# An antibody Fv against an ABC transporter domain

A serine followed by two glycines sits at the centre of this site, where the near absence of side chains leaves the backbone open to hydrogen bonding. The target was an ABC transporter domain-containing protein from Euteleostomi, possibly a single domain of it. All structures and binding outcomes here were predicted from models, and none was measured.

Target sequence: MGELTPVNGIRHAHRNLKIGYFSQHHVDQLDLNVCSIELLLNKFPGRNEEEYRHQLGGYGITGELATRPVASLSGGQKSRVAFAQMTMPW

Starting antibody Fv: VH: QVQLQQPGTDLVKPGASVKLSCKASGYNFNKLLIHWVKQRPGQGLEWIGNILPSNGFVNQNEKFKNKATLTVDKSSSTAYMHLSSLTSEDSAVYYCAIDRHYSLYWGQGTTLTVSS VL: DIVMTQSQKFMSTSVGDRVSVTCKASQNILNFLAWYQQKPGQSPKALIYSASTRASGVPDRFTGSGSGTDFTLTISDVQSEDLTEYFCEQDFDDVVTFGGGTKLEIK

Predicted starting complex, target first:
Amino acid sequence: MGELTPVNGIRHAHRNLKIGYFSQHHVDQLDLNVCSIELLLNKFPGRNEEEYRHQLGGYGITGELATRPVASLSGGQKSRVAFAQMTMPW
Amino acid sequence: QVQLQQPGTDLVKPGASVKLSCKASGYNFNKLLIHWVKQRPGQGLEWIGNILPSNGFVNQNEKFKNKATLTVDKSSSTAYMHLSSLTSEDSAVYYCAIDRHYSLYWGQGTTLTVSS
Amino acid sequence: DIVMTQSQKFMSTSVGDRVSVTCKASQNILNFLAWYQQKPGQSPKALIYSASTRASGVPDRFTGSGSGTDFTLTISDVQSEDLTEYFCEQDFDDVVTFGGGTKLEIK
């Protein structure tokens, strides 16, 4: 069983408040030098690229946004990458 | 402390070019996007684009694609914006700003006047 | 591009009053909205980020609220130094856009 799953209630309670809260705490911890796909691959290895792109796409990180350095993304995009990482299913 | 130093004014003739500078200090220059924003008198703020100093990656407003070119000099921690083919519509205050992920931290701005 | 609309360009108020400045986004931007104060001849200063979080050093009388498309900056107990211009900004996507601004004036 996966041991690093976010608490399920976090995903569904006060959606806008939760995103704001997590982005304040998690953007500073992102490796800014890699792309969003590589962030997910490094943290959740063993999936193909299309699975990472699917997760990121749910938060609007699509196309070339998913492959450029995280440092080059907007604050809102960085926050959505952090939330995509936090909510990644196993 | 974080600081962004911009020259206060610049006066140029129509048709010329200008290179505006933004000298940064007090943080890791390479890690944060530098934004450029235009403000004409009595008008709102217009985002020109940003640049990532570590590798020179530029996001740019399509409106300014043929007007503004963004560069950095990492050794002097200075961002530059080159404006070409100047007209009176380019007379404005131009700000540089640091992207702090949640909001912008602004320089003092350079007032550019394009006049015959 | 995401259009940010501040429908009131000017608002009259008095010292000690409560006033609310509104900002509307043309699409859902979640909470990726900041409020800035700009005094004449000065650069903008951040007041609120993430729609409701006060920036460091900003007095308690400034509060931000809203999410999605409708956002509000509320100034309670207005002070004379608050009679200046306020604008919103979104960074939801990689093209940054600003509201047109709202100037608070003495009534």

Numbering is sequential along each chain. Binder residues are marked heavy-chain or light-chain, and their contact partners belong to the target. The central serine, target S74, lay in a loop leading into the helix bearing G75, G76, Q77, S79 and R80. Each round was compared with the incumbent, the best design so far.

## Round 1: light-chain N28D, F32R and D91L

Light-chain F32 had packed against G76, S79 and R80, light-chain D91 had hydrogen-bonded through its backbone to S74 and G76, and light-chain N28 had no stable partner. The substitutions were expected to reduce affinity greatly. No reliable pose emerged, although an arginine near target R80 might have been repelled.

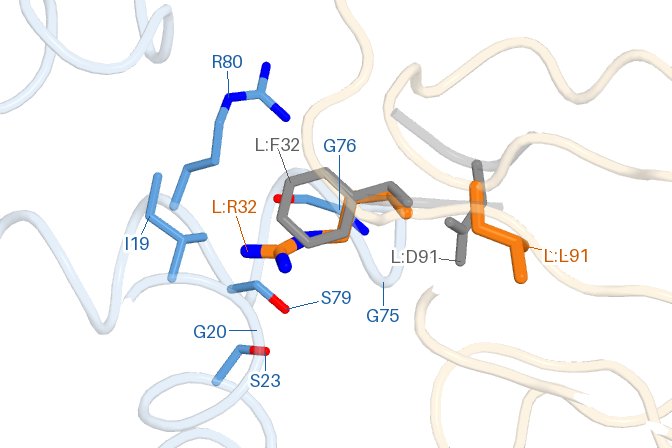
Light-chain F32R and D91L overlaid on the earlier pose near target G75, G76 and R80, with old side chains gray, new ones orange and target residues blue. These views use one predicted model apiece and draw its polar contacts as dashes; some don't hold up in repeat predictions, and the text doesn't count them.

## Round 2: heavy-chain N59D and light-chain F92G

Heavy-chain N59 had hydrogen-bonded to R68 and S72, while light-chain F92 lay against R80. The variant ranked lower. The aspartate formed a salt bridge with R68 but approached the like-charged E64, and the glycine only grazed R80. Repulsion and lost packing may have outweighed the new ion pair.

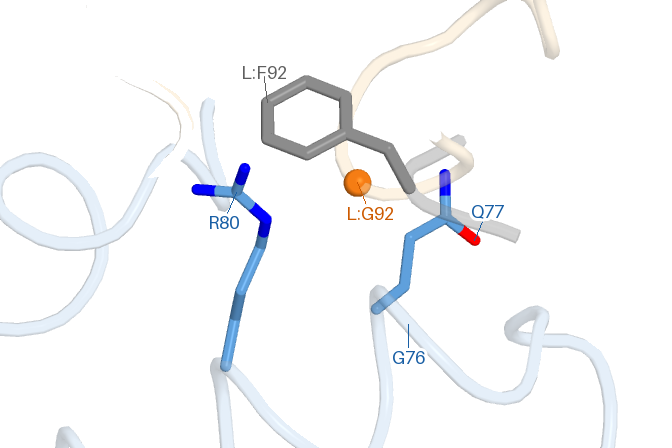
Light-chain F92G beside target G76, Q77 and R80.

## Round 3: heavy-chain L52I and light-chain F32W

Heavy-chain L52, in CDR-H2, had touched A71 and S72, and light-chain F32 had covered G76, S79 and R80. This pair was computed to be unfavorable. Isoleucine added P69 and tryptophan reached Q24 and G75, but the ring left R80 and other contacts with S72 disappeared. The new shapes perhaps displaced their neighbours.

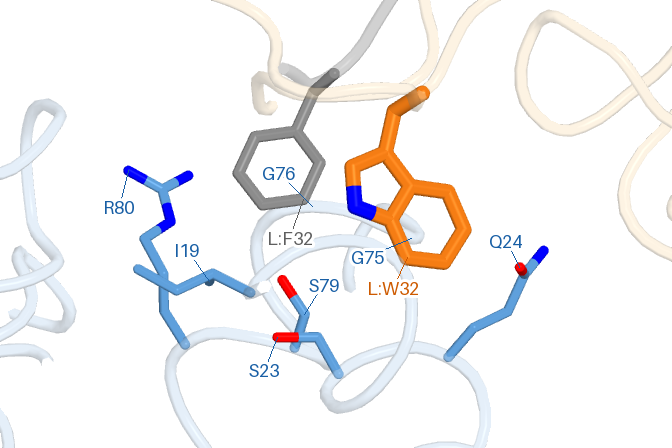
Light-chain F32W among target Q24, G75, G76, S79 and R80.

## Round 4: heavy-chain N59D, light-chain T53H and F92E

Heavy-chain N59 had bonded to R68 and S72, light-chain T53 had brushed Q24, and light-chain F92 had rested on R80. The combination was predicted to be harmful. The new acids paired with R68 and R80, and the histidine found no lasting partner. Exposed salt bridges may have repaid too little for the packing lost on R80, V27 and K78.

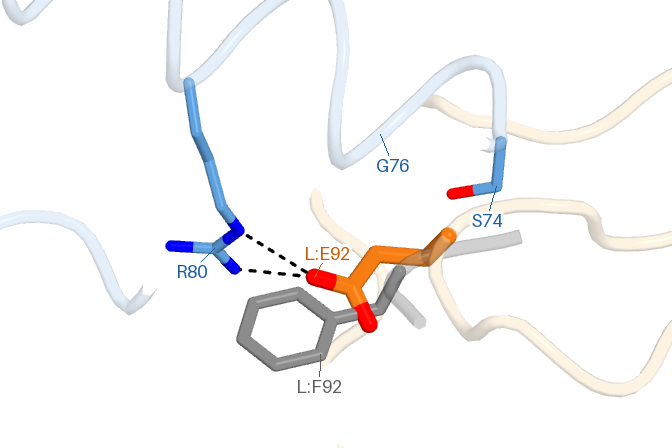
Light-chain F92E near target S74, G76 and R80.

## Round 5: heavy-chain Y102H, light-chain F32L and F92V

Heavy-chain Y102, in CDR-H3, had hydrogen-bonded to the backbone of S23 and Q24, while light-chain F32 and F92 both met R80. The variant ranked far lower and could not be placed confidently. Shrinking these aromatic residues together plausibly removed too much contact surface.

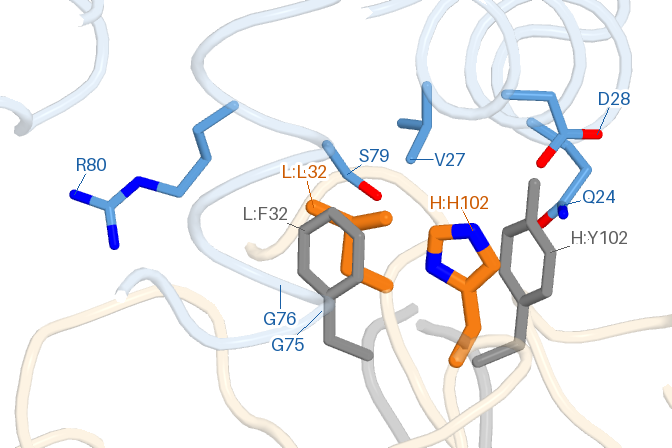
Heavy-chain Y102H and light-chain F32L with target Q24, D28, G76 and R80.

## Round 6: heavy-chain S54R, light-chain F32H and V95P

Heavy-chain S54 and light-chain V95 had no stable contacts, whereas light-chain F32 lay along G76, S79 and R80. The set was expected to enhance affinity and became the incumbent. Arginine reached N33, histidine packed on G75 and G76 and hydrogen-bonded to S79, and proline stayed clear of the target. Light-chain D93 also gained a bond to Q77. The added polar contacts probably helped, though no substitution was isolated.

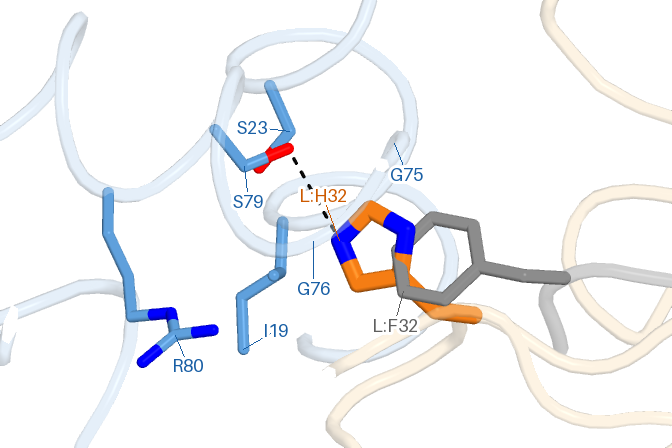
Light-chain F32H near target G75, G76, S79 and R80.

## Round 7: heavy-chain L33Y, light-chain N31L and D93Y

Heavy-chain L33 had touched S72, light-chain N31 had touched G20, and light-chain D93 had engaged Q77 and R80. These substitutions were computed to be strongly unfavorable. Without a dependable pose, crowding near S72 and loss of the salt bridge to R80 remained only possible causes.

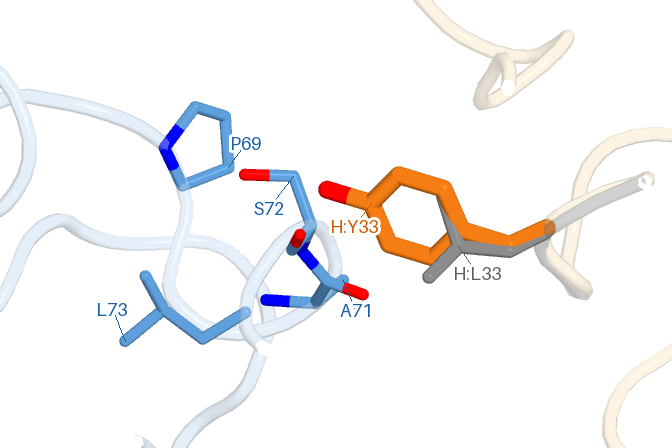
Heavy-chain L33Y overlaid on the earlier pose near target P69, A71 and S72.

## Round 8: heavy-chain Y102S, light-chain D91A and D93M

Heavy-chain Y102 had contacted Q24 and D28, light-chain D91 had bonded to S74, G75 and G76, and light-chain D93 to Q77 and R80. Predicted affinity fell sharply, and the model settled on no pose. Stripping both acids from CDR-L3 probably weakened its polar hold on the helix.

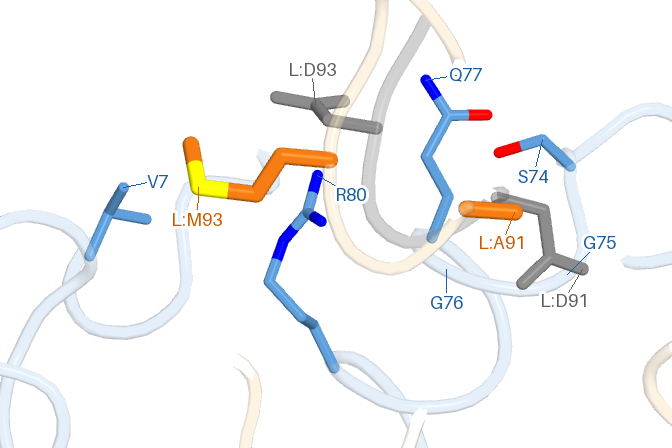
Light-chain D91A and D93M beside target S74, G75, G76, Q77 and R80.

## Round 9: light-chain H32G and D93H

Light-chain H32 had covered G75 and G76 and bonded to S79, while light-chain D93 held Q77 and R80. The pair ranked far lower. The binder shifted, leaving glycine barely reaching R80 and the new histidine against G60. Light-chain D91 lost bonds to S74, G75 and G76, suggesting that the replaced residues had helped position it.

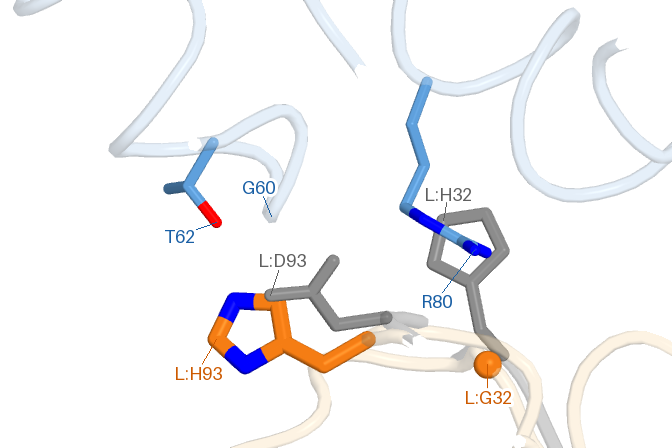
Light-chain D93H and H32G near target G60, T62 and R80, with the old binder overlaid on the new pose.

## Round 10: heavy-chain R54S and light-chain D93V

Heavy-chain R54 had hydrogen-bonded to N33, and light-chain D93 had paired with R80. Replacing both was predicted to be very harmful, and no credible pose remained. Serine was presumably too short to reach N33, and valine offered R80 no charge.

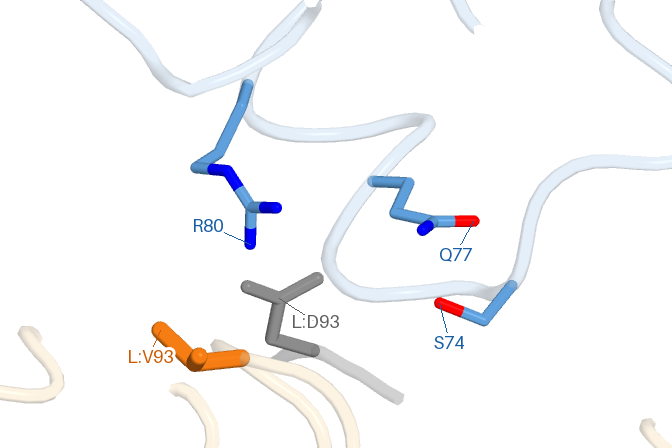
Light-chain D93V near target S74, Q77 and R80.

## Round 11: heavy-chain P53A and Y102R

Heavy-chain P53 had no stable partner, while heavy-chain Y102 packed on Q24 and hydrogen-bonded to D28. The variant ranked higher, and both substitutions were carried forward. Arginine kept the Q24 packing and formed a salt bridge with D28, a likely source of the gain. Alanine made no steady contact but may have altered the flexibility of CDR-H2.

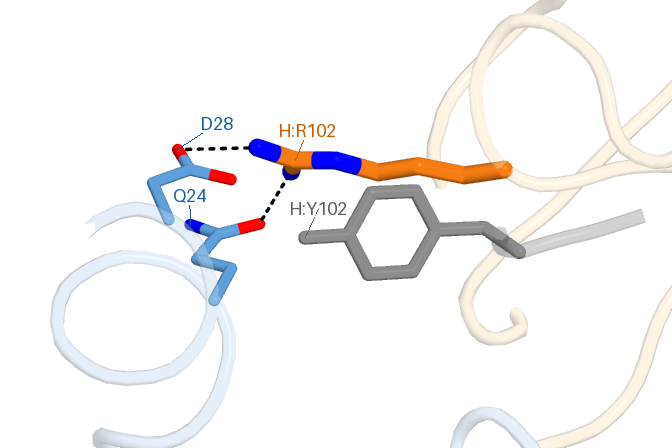
Heavy-chain Y102R beside target Q24 and D28.

## Round 12: heavy-chain R54S and light-chain H32D

In this incumbent, heavy-chain R54 only skimmed L32, N33 and P69, while light-chain H32 met G76 and S79. The substitutions were expected to reduce affinity substantially. Serine made no lasting contact, and aspartate paired with R80 in a shifted pose. Heavy-chain R102 lost its bridge to D28, so the shift probably cost more than the new pairing supplied.

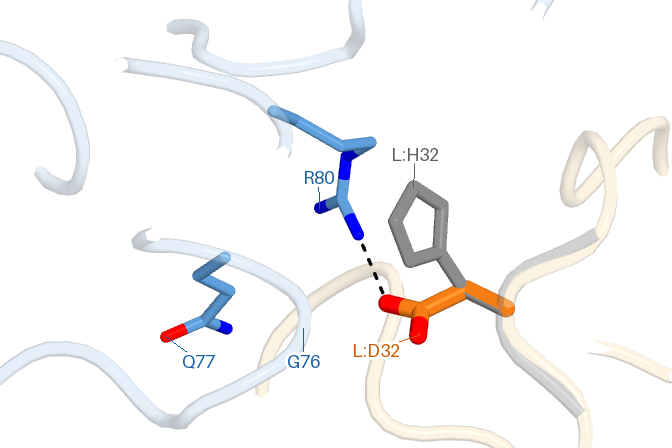
Light-chain H32D near target G76, Q77 and R80, with the old binder overlaid on the new pose.

## Round 13: light-chain H32V and D93Y

Light-chain H32 had bonded to S79, and light-chain D93 to Q77 and R80. The result was computed to be highly unfavorable, with no trustworthy pose. Valine cannot form a side-chain hydrogen bond and tyrosine lacks the acid's charge, so either could have contributed.

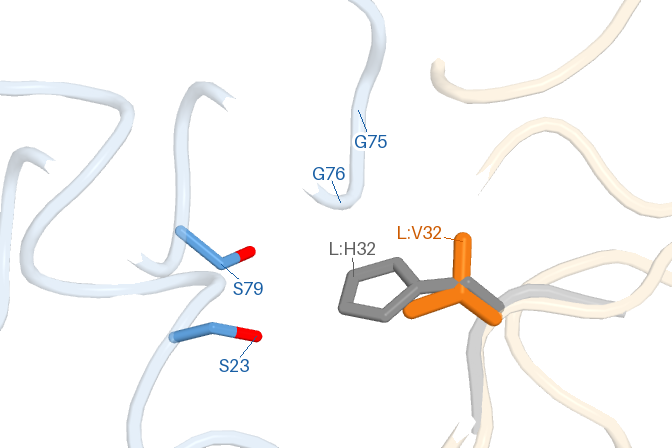
Light-chain H32V overlaid on the earlier pose near target G75, G76 and S79.

## Round 14: heavy-chain F57L, light-chain A55Q and V96L

Heavy-chain F57 had packed against R68, P69 and S72, while light-chain A55 and V96 had no steady contacts. The set was predicted to be helpful and became the incumbent. Heavy-chain L57 retained R68 and P69, light-chain L96 brushed S74, and the glutamine stayed off the target. These contacts did not explain the gain.

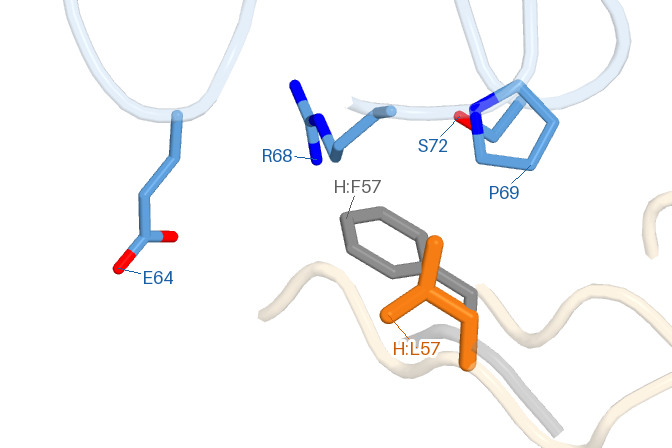
Heavy-chain F57L among target R68, P69 and S72.

## Round 15: heavy-chain R54H, N55L and light-chain D91E

Heavy-chain R54 had bonded to N33, heavy-chain N55 had grazed P69, and light-chain D91 had bonded to S74, G75 and G76. The variant ranked much lower. Histidine lost N33, leucine still only grazed P69, and glutamate kept the backbone-mediated bonds but lost the one to G75. Side-chain length apparently mattered even where charge was preserved.

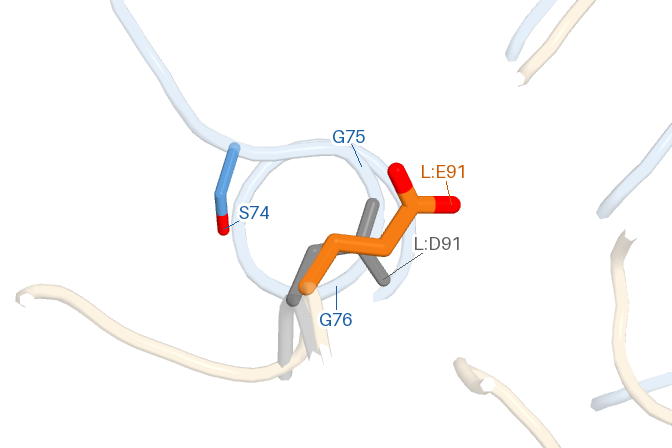
Light-chain D91E beside target S74, G75 and G76.

## Round 16: heavy-chain L33Y, N50R and R54I

Heavy-chain L33 had packed on S72, heavy-chain N50 had barely reached it, and heavy-chain R54 had held N33. A large reduction in affinity was predicted. Tyrosine and the new arginine both bonded to the S72 backbone, but isoleucine lost N33, and heavy-chain L52 left P69 and A71. The added bulk may have pushed CDR-H2 away.

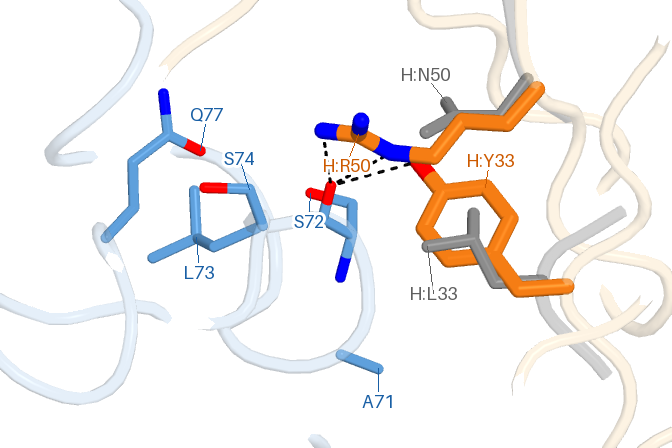
Heavy-chain L33Y and N50R near target A71, S72 and S74.

## Round 17: heavy-chain L52R, R102K and light-chain L30Y

Heavy-chain L52 had rested on P69 and A71, heavy-chain R102 had engaged Q24 and D28, and light-chain L30 had touched N16. The combination ranked far lower and yielded no convincing pose. A charge on the nonpolar P69 and A71 patch was one plausible cause.

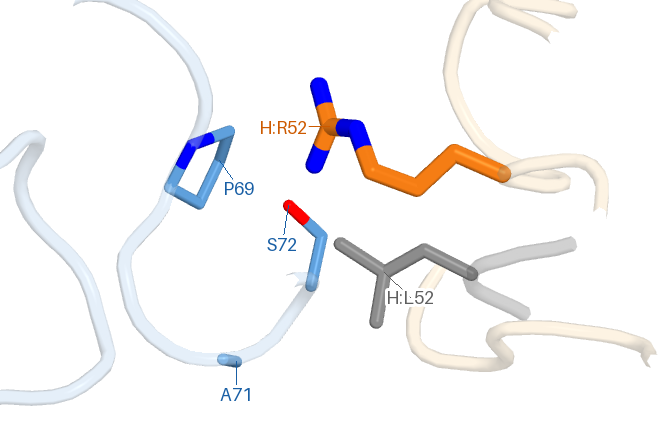
Heavy-chain L52R beside target P69, A71 and S72.

## The final design

The best design came from round 14 and carried heavy-chain P53A, S54R, F57L and Y102R with light-chain F32H, A55Q, V95P and V96L. It ranked far higher than the start, and its predicted interface was moderately confident.

Final antibody Fv: VH: QVQLQQPGTDLVKPGASVKLSCKASGYNFNKLLIHWVKQRPGQGLEWIGNILARNGLVNQNEKFKNKATLTVDKSSSTAYMHLSSLTSEDSAVYYCAIDRHRSLYWGQGTTLTVSS VL: DIVMTQSQKFMSTSVGDRVSVTCKASQNILNHLAWYQQKPGQSPKALIYSASTRQSGVPDRFTGSGSGTDFTLTISDVQSEDLTEYFCEQDFDDPLTFGGGTKLEIK

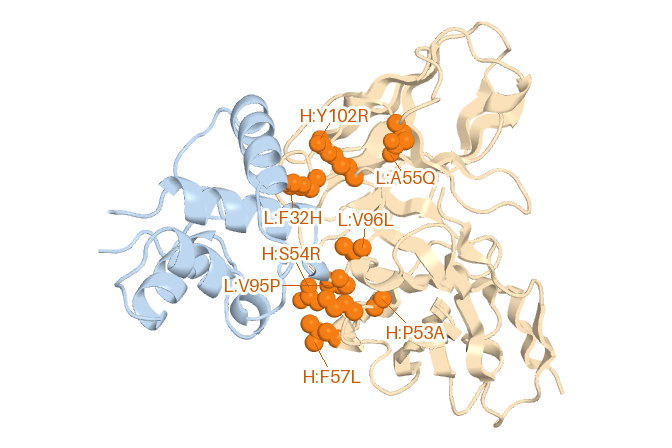
The final complex, with the target pale blue, the binder pale orange and side chains that differ from the start as orange spheres.

## What the predictions favored

At the centre, the predictions favored a CDR-L3 with a short acid at light-chain 91 against target S74 to G76, an aromatic ring at light-chain 92 on R80, and an acid at light-chain 93 for Q77 and R80. Histidine suited light-chain 32 over G76, although its bond to S79 was absent from the final model.

Around this core, they favored arginines at heavy-chain 54 and 102, reaching target N33 and D28, and leucines at heavy-chain 33, 52 and 57 along target R68 to S72. Heavy-chain N59 and light-chain D94 supplied polar partners for R68.

Because substitutions always came in groups, these preferences remained inferences. The predictions argued against replacing light-chain D91, light-chain D93 or heavy-chain R54, crowding target S72, and trading established packing for a new salt bridge.